# Side-chain substitutions in a nanobody against a DUF5615 protein

The target is a DUF5615 domain-containing protein from Cytophagales, and the sequence used here may be one domain of the full protein.

Target sequence: MKILLDENLHNKLKFRFPDHEVTTVRDMGWSGKRNGELMKLMIDYEFELLVTLDKGFDHQHNFNKYPIPVLVLKVKRSDYEYLLPLVSKIKAVLDSELSQGVTVILPD

The binder is a nanobody (VHH) of 116 residues.

Starting sequence: QVQLVESGGGLVQPGGRLRLSCAASGFTFSRFLMQWYRQSPGTERELVAAIDSGGTPLDYGDSVKGRFTISRDNAKTTVYLEMNSLKPEDTATYYCSASRGPTAYWGRGTQVTVSS

Computed backbone of the complex, before any changes:
Amino acid sequence: MKILLDENLHNKLKFRFPDHEVTTVRDMGWSGKRNGELMKLMIDYEFELLVTLDKGFDHQHNFNKYPIPVLVLKVKRSDYEYLLPLVSKIKAVLDSELSQGVTVILPD
Amino acid sequence: QVQLVESGGGLVQPGGRLRLSCAASGFTFSRFLMQWYRQSPGTERELVAAIDSGGTPLDYGDSVKGRFTISRDNAKTTVYLEMNSLKPEDTATYYCSASRGPTAYWGRGTQVTVSS
Repeated sequence: MKILLDENLHNKLKFRFPDHEVTTVRDMGWSGKRNGELMKLMIDYEFELLVTLDKGFDHQHNFNKYPIPVLVLKVKRSDYEYLLPLVSKIKAVLDSELSQGVTVILPD
Repeated sequence: QVQLVESGGGLVQPGGRLRLSCAASGFTFSRFLMQWYRQSPGTERELVAAIDSGGTPLDYGDSVKGRFTISRDNAKTTVYLEMNSLKPEDTATYYCSASRGPTAYWGRGTQVTVSS
């Protein structure tokens, strides 16, 4: 899949998904784009998935209305060590068929 | 034409050591992040190590941390993996990878076998 990591995710996370085409909002030069602008860019560049952190009601609400699936990672902290345990769960979701809307991934 | 050619693989006893090399050509090596990945039959490819363009290690796989060391020589356009205290579970095909933004290149791999 062609996957975009939102700017709030640790950049090293992209190295954990070698079987997918993974890049970041920062690598694309899209830092600071609002959700609507970001989704338009993702459609234009043929991205298939956005991965992001849970930032609250407004963030999740905005993504439910967009045509590209969104994975929301619910973590206690955004540090890399807190994201690593989710890698296997993310891979499992990527192996399944994703529907439009938000899928939430929780720590164990 | 971009090429990444891994070498230095082979058969080694548990507790042994190997040094892998990846010779790169066809792109501006000094601008790229470099990685080593590995894959055993029936498993997914996993990160072994990553290093930035300036030669600072970025990350190691949990199972190799403290035993493996990534390094690079930009003048020789080569990335290295020093593997110490090798275990049977380190048996895999090891792949060199280069990345810069959305661009990624892959080598064809070299086999490492750790046999008890």

Residues are numbered sequentially along each chain, with no antibody scheme. All structures and outcomes here come from computer models, and none has been measured.

The site centers on target F15, in a helix that also carries K12 and R16. Binder L33, Q35, Y37, L47, A50 and L58 surround F15, while binder Y37, R45 and W106 meet target P18 in the following loop. Salt bridges join binder D59 to target R16 and binder E44 to target K91. Each step makes one substitution in the current lead, the best design so far, and is judged against it.

Step 1. S99Y puts a large aromatic ring in place of a CDR3 serine that only grazes target F15. The substitution is predicted to be strongly deleterious and is dropped. The variant has no reliable modelled pose, so its contacts are unknown, but tyrosine may disturb a loop shape that serine supports.

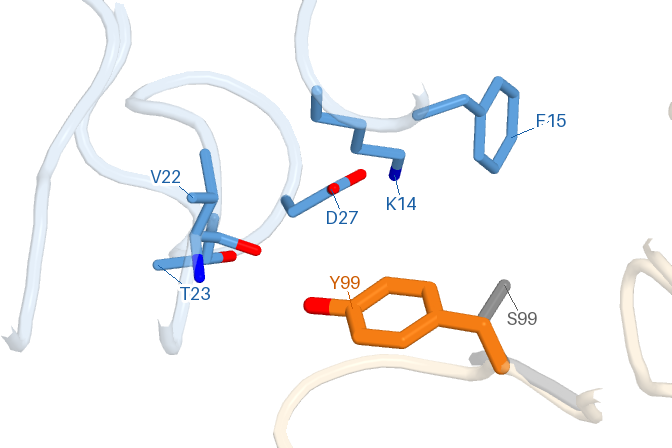
S99Y laid onto the earlier design's pose near target K14, F15 and D27, with the old side chain in gray, the new one in orange and target residues in blue. Dashes in these pictures mark polar contacts in a single prediction; the text counts only contacts that most of the models share.

Step 2. G101R adds a long, positive side chain to a CDR3 glycine in faint contact with target T23 and D27. The variant is expected to be a much weaker binder, and glycine stays. Its placement on the target is uncertain. Although D27 offers an opposite charge, the loop may need the small size or backbone freedom of glycine.

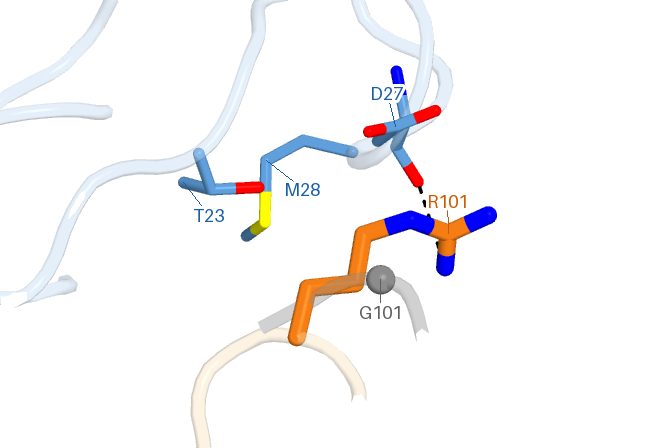
G101R beside target T23, D27 and M28.

Step 3. S99G removes the binder side chain that brushes target F15. This is predicted to destabilize the complex greatly, so the current lead stands. No dependable pose emerges. Crowding cannot explain a loss with glycine, which suggests that serine contributes something of its own, perhaps by restraining CDR3.

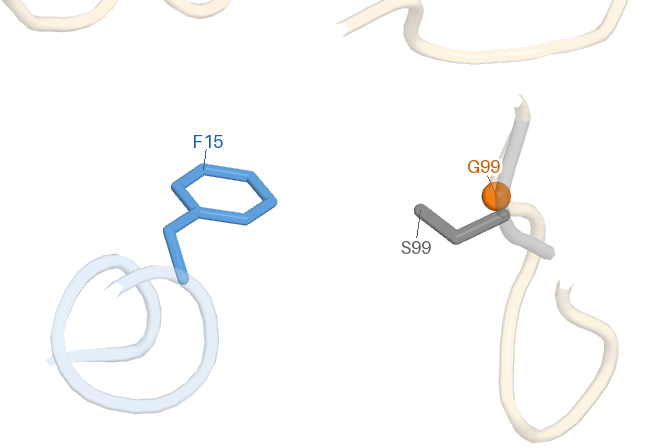
S99G next to target F15.

Step 4. S99D gives the same serine position, at the edge of target F15, a short acidic side chain. It is expected to reduce affinity sharply and is discarded. Again the binding geometry is unresolved. With larger, smaller and charged replacements all faring badly, S99 probably matters more for the binder's own structure than for direct contact.

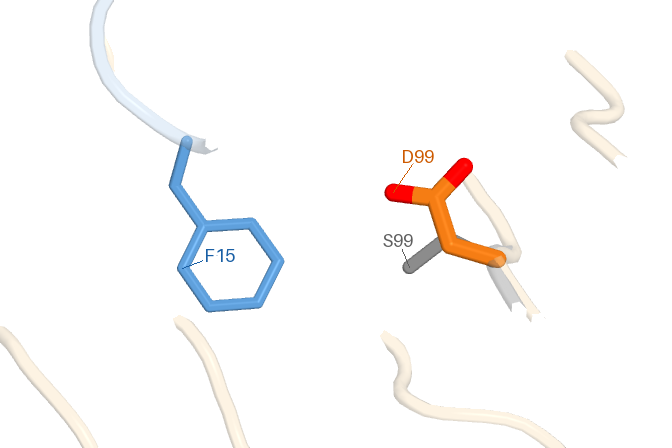
S99D laid onto the earlier design's pose, with target F15.

Step 5. A104R lengthens and charges a CDR3 residue that has no consistent contact with the target. The change is predicted to be neutral and is not adopted. Arginine just reaches target K14, another positive residue, so the position seems to have room for a larger group, though this one finds no useful partner.

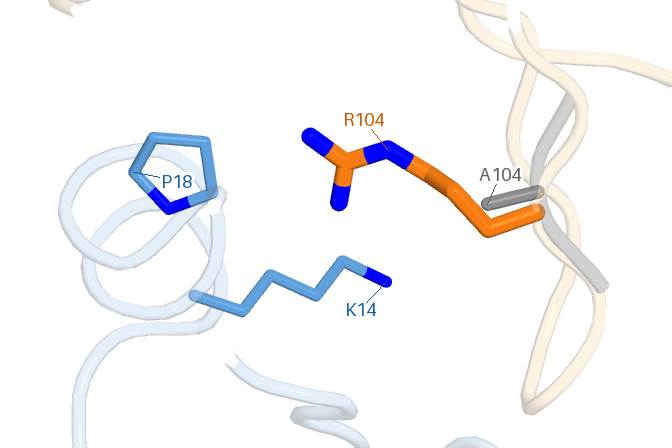
A104R with target K14 and P18.

Step 6. D59I makes a CDR2 position hydrophobic. The aspartate lies against target K12 and Y80, forms the salt bridge with R16 and hydrogen-bonds to Y80. A large drop in affinity is expected, and D59 is retained. The variant cannot be placed with confidence, plausibly because isoleucine can supply neither polar interaction.

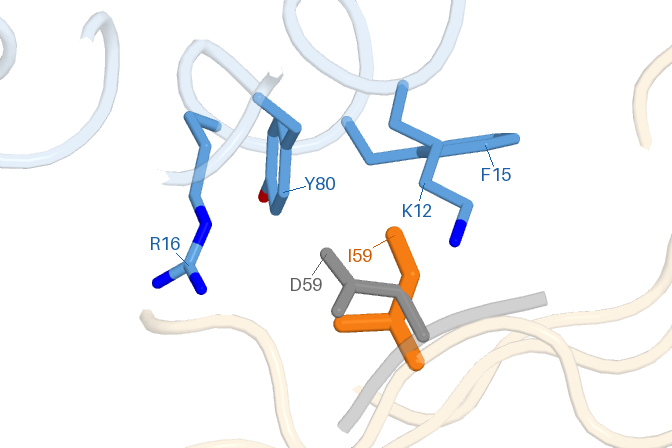
D59I among target K12, F15, R16 and Y80.

Step 7. L33M exchanges a CDR1 leucine resting on target F15 for a more flexible hydrophobic residue. Affinity is expected to stay about the same, and the current lead is unchanged. Methionine also rests on F15, apparently doing the same job without adding anything.

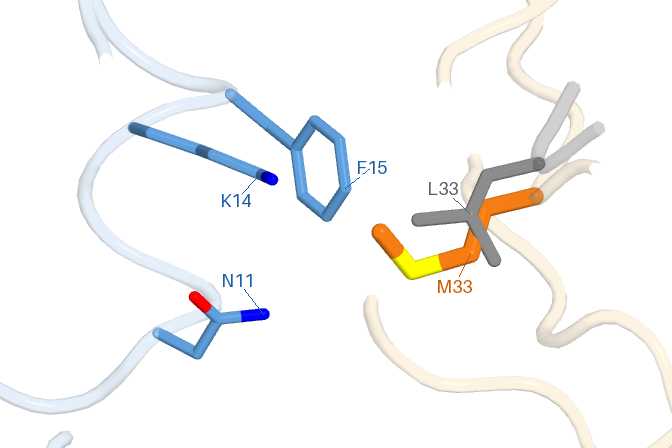
L33M near target N11, K14 and F15.

Step 8. Q35Y introduces an aromatic ring at a CDR1 glutamine that sits against target F15. It is predicted to be highly deleterious and is set aside. There is no trustworthy pose to inspect, but F15 is already surrounded by binder side chains, and a rigid ring may not fit among them.

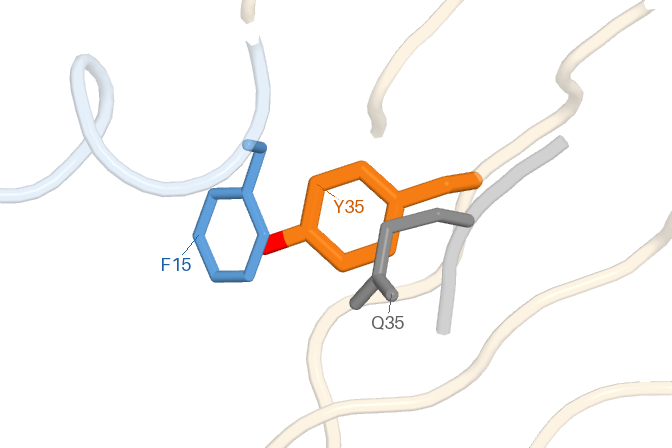
Q35Y beside target F15.

Step 9. L58V shortens a CDR2 residue whose side chain contacts target F15 and whose backbone hydrogen-bonds to target K12. The variant is expected to be a weaker binder, so leucine remains. Valine keeps the backbone bond but loses the F15 contact, suggesting that leucine's extra reach helps cover the ring.

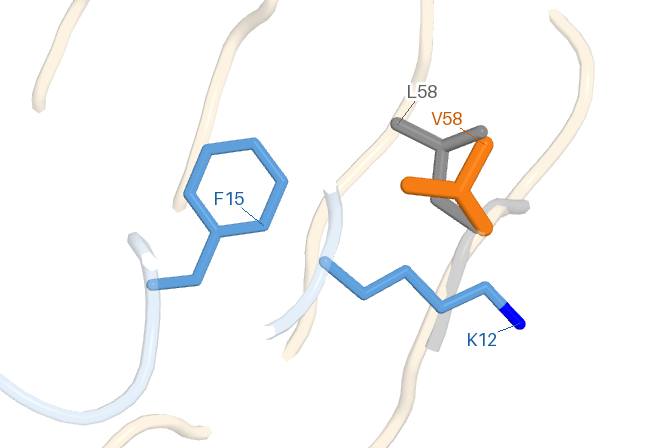
L58V with target K12 and F15.

Step 10. T103H places an imidazole ring at a CDR3 position with no lasting target contact. The predicted effect is neutral, and threonine is kept. Histidine does not engage the target either, which probably explains the indifference.

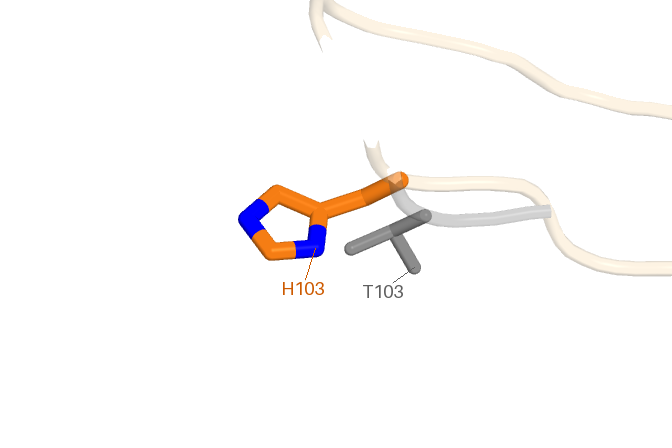
T103H, with no target residue close enough to be drawn.

Step 11. P102L replaces a CDR3 proline that lightly touches target T23 and M28. The substitution is predicted to be beneficial, and this variant becomes the current lead. Leucine settles against target K2, T23, M28 and F47. Its branched side chain likely buries a largely nonpolar patch that proline could hardly reach, though freeing the backbone may also help.

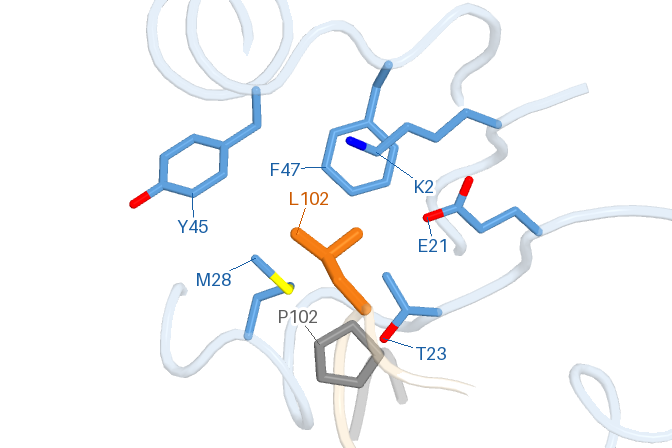
P102L among target K2, T23, M28 and F47.

Step 12. Q35W, made in the design now carrying L102, puts the largest aromatic side chain where glutamine meets target F15. It is predicted to destabilize the complex severely and is rejected. As with tyrosine, no convincing pose is found, strengthening the inference that this position has little room for bulk.

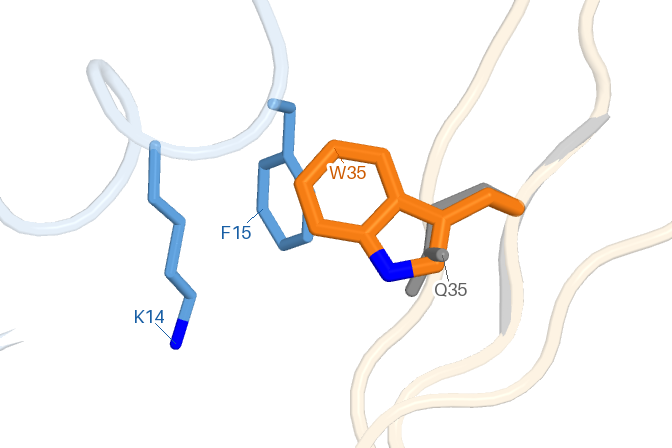
Q35W laid onto the earlier design's pose, with target K14 and F15.

Step 13. G54S adds a small polar side chain to a CDR2 glycine that makes no regular contact with the target. It is predicted to be neutral and is not carried forward. Serine also stays clear of the target. Elsewhere, a backbone hydrogen bond appears between binder Y60 and target R16, without an evident net benefit.

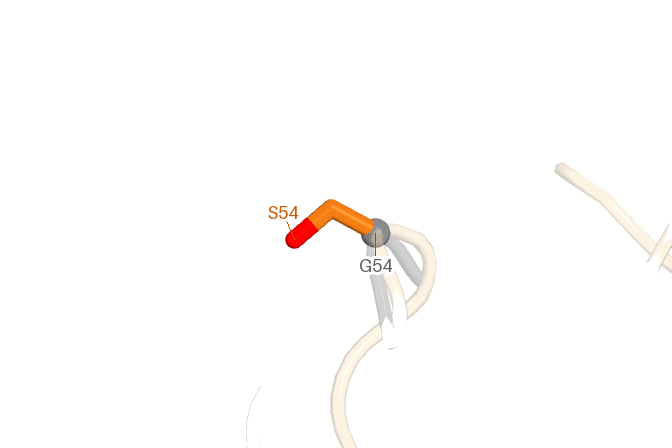
G54S, with no target residue near enough to show.

Step 14. L102F swaps in an aromatic ring for the binder leucine lying against target K2, T23, M28 and F47. This is expected to reduce affinity, so L102 stays. Phenylalanine touches the same residues, and the bond from binder Y60 to target R16 appears again, so the contacts do not explain the loss. A flat ring may simply match this surface less well.

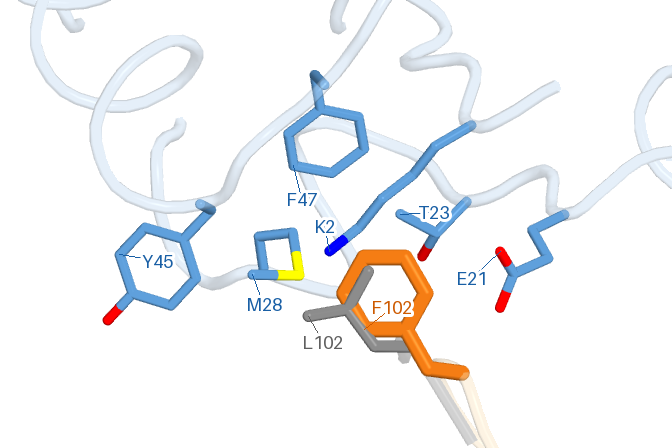
L102F among target K2, T23, M28 and F47.

Step 15. D59Y replaces the binder aspartate that pairs with target R16, hydrogen-bonds to Y80 and touches K12. The result is expected to be a far weaker binder and is discarded. Its pose remains uncertain. Tyrosine can form hydrogen bonds yet fares badly, as isoleucine does, pointing to a need for a compact, negatively charged group.

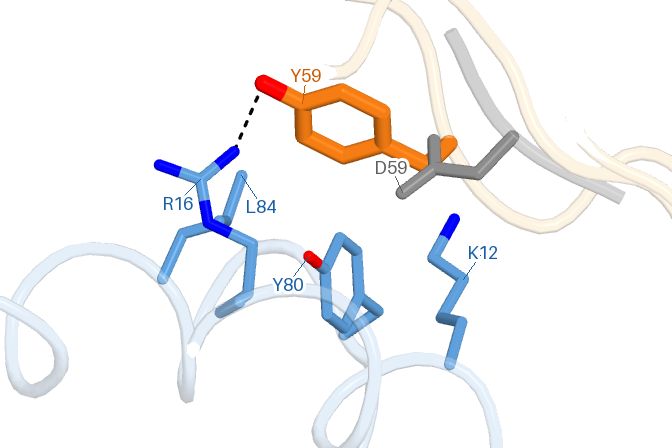
D59Y near target K12, R16, Y80 and L84.

Step 16. L33Y brings a ring and a hydroxyl to the CDR1 position where leucine contacts target F15. It is predicted to stabilize the complex greatly and joins L102 in the current lead. Tyrosine keeps the F15 contact, lies against target K14 and D27, and hydrogen-bonds to N11, K14 and D27. These added partners, which methionine did not engage, probably account for the gain. Binder Y60 also bonds to target R16 through the backbone, but that occurred in steps 13 and 14 without improvement.

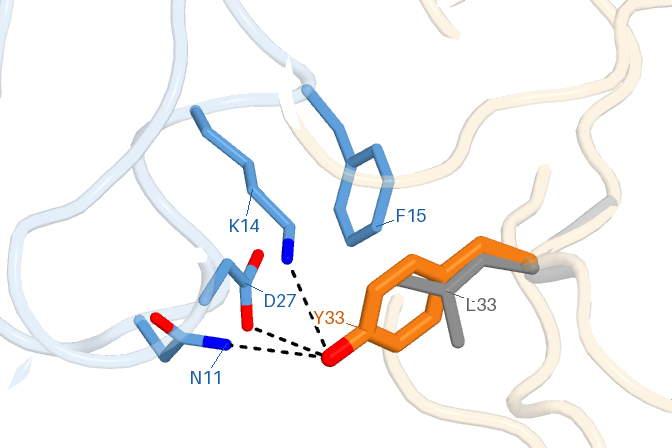
L33Y with target N11, K14, F15 and D27.

Step 17. A104F places an aromatic ring at the CDR3 alanine that lacks a steady target partner. It is expected to enhance affinity and is kept. Phenylalanine lies against target strand residues E21 and V22. It likely covers their nonpolar portions, a contact that arginine at this position did not make.

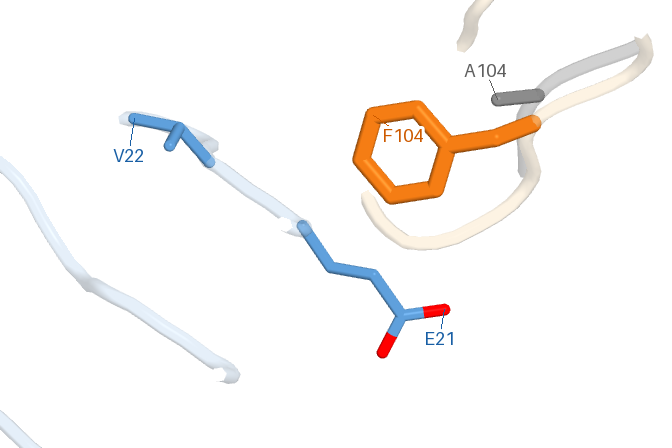
A104F beside target E21 and V22.

The best design overall carries L33Y, P102L and A104F. Its interface is modelled with confidence, and it is expected to be a much stronger binder than the starting nanobody.

Final sequence: QVQLVESGGGLVQPGGRLRLSCAASGFTFSRFYMQWYRQSPGTERELVAAIDSGGTPLDYGDSVKGRFTISRDNAKTTVYLEMNSLKPEDTATYYCSASRGLTFYWGRGTQVTVSS

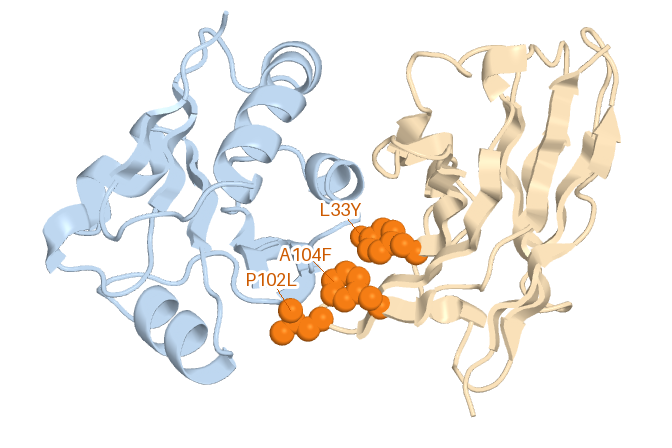
The final complex, with the target in pale blue, the binder in pale orange and the L33Y, P102L and A104F side chains as orange spheres.

Against this target, the predictions favor a binder that closely encloses target F15 using Y33, Q35, L47, A50 and L58. Binder Y37 hydrogen-bonds to the F15 backbone and, with R45 and W106, covers target P18. Around that core, they favor aspartate at binder position 59 for target R16 and Y80, and tyrosine at 33 to reach target N11, K14 and D27. In CDR3 they favor hydrophobic side chains that widen the interface: leucine at 102 for the patch around target M28 and F47, and phenylalanine at 104 for target E21 and V22.

The predictions also favor keeping binder S99 and G101, the latter forming a backbone hydrogen bond to target T23 in the final model. The substitutions tried at binder positions 54 and 103 make little difference. The changes to avoid, by these predictions, are aromatic rings at 35 or 102, a shorter side chain at 58 and loss of the carboxylate at 59.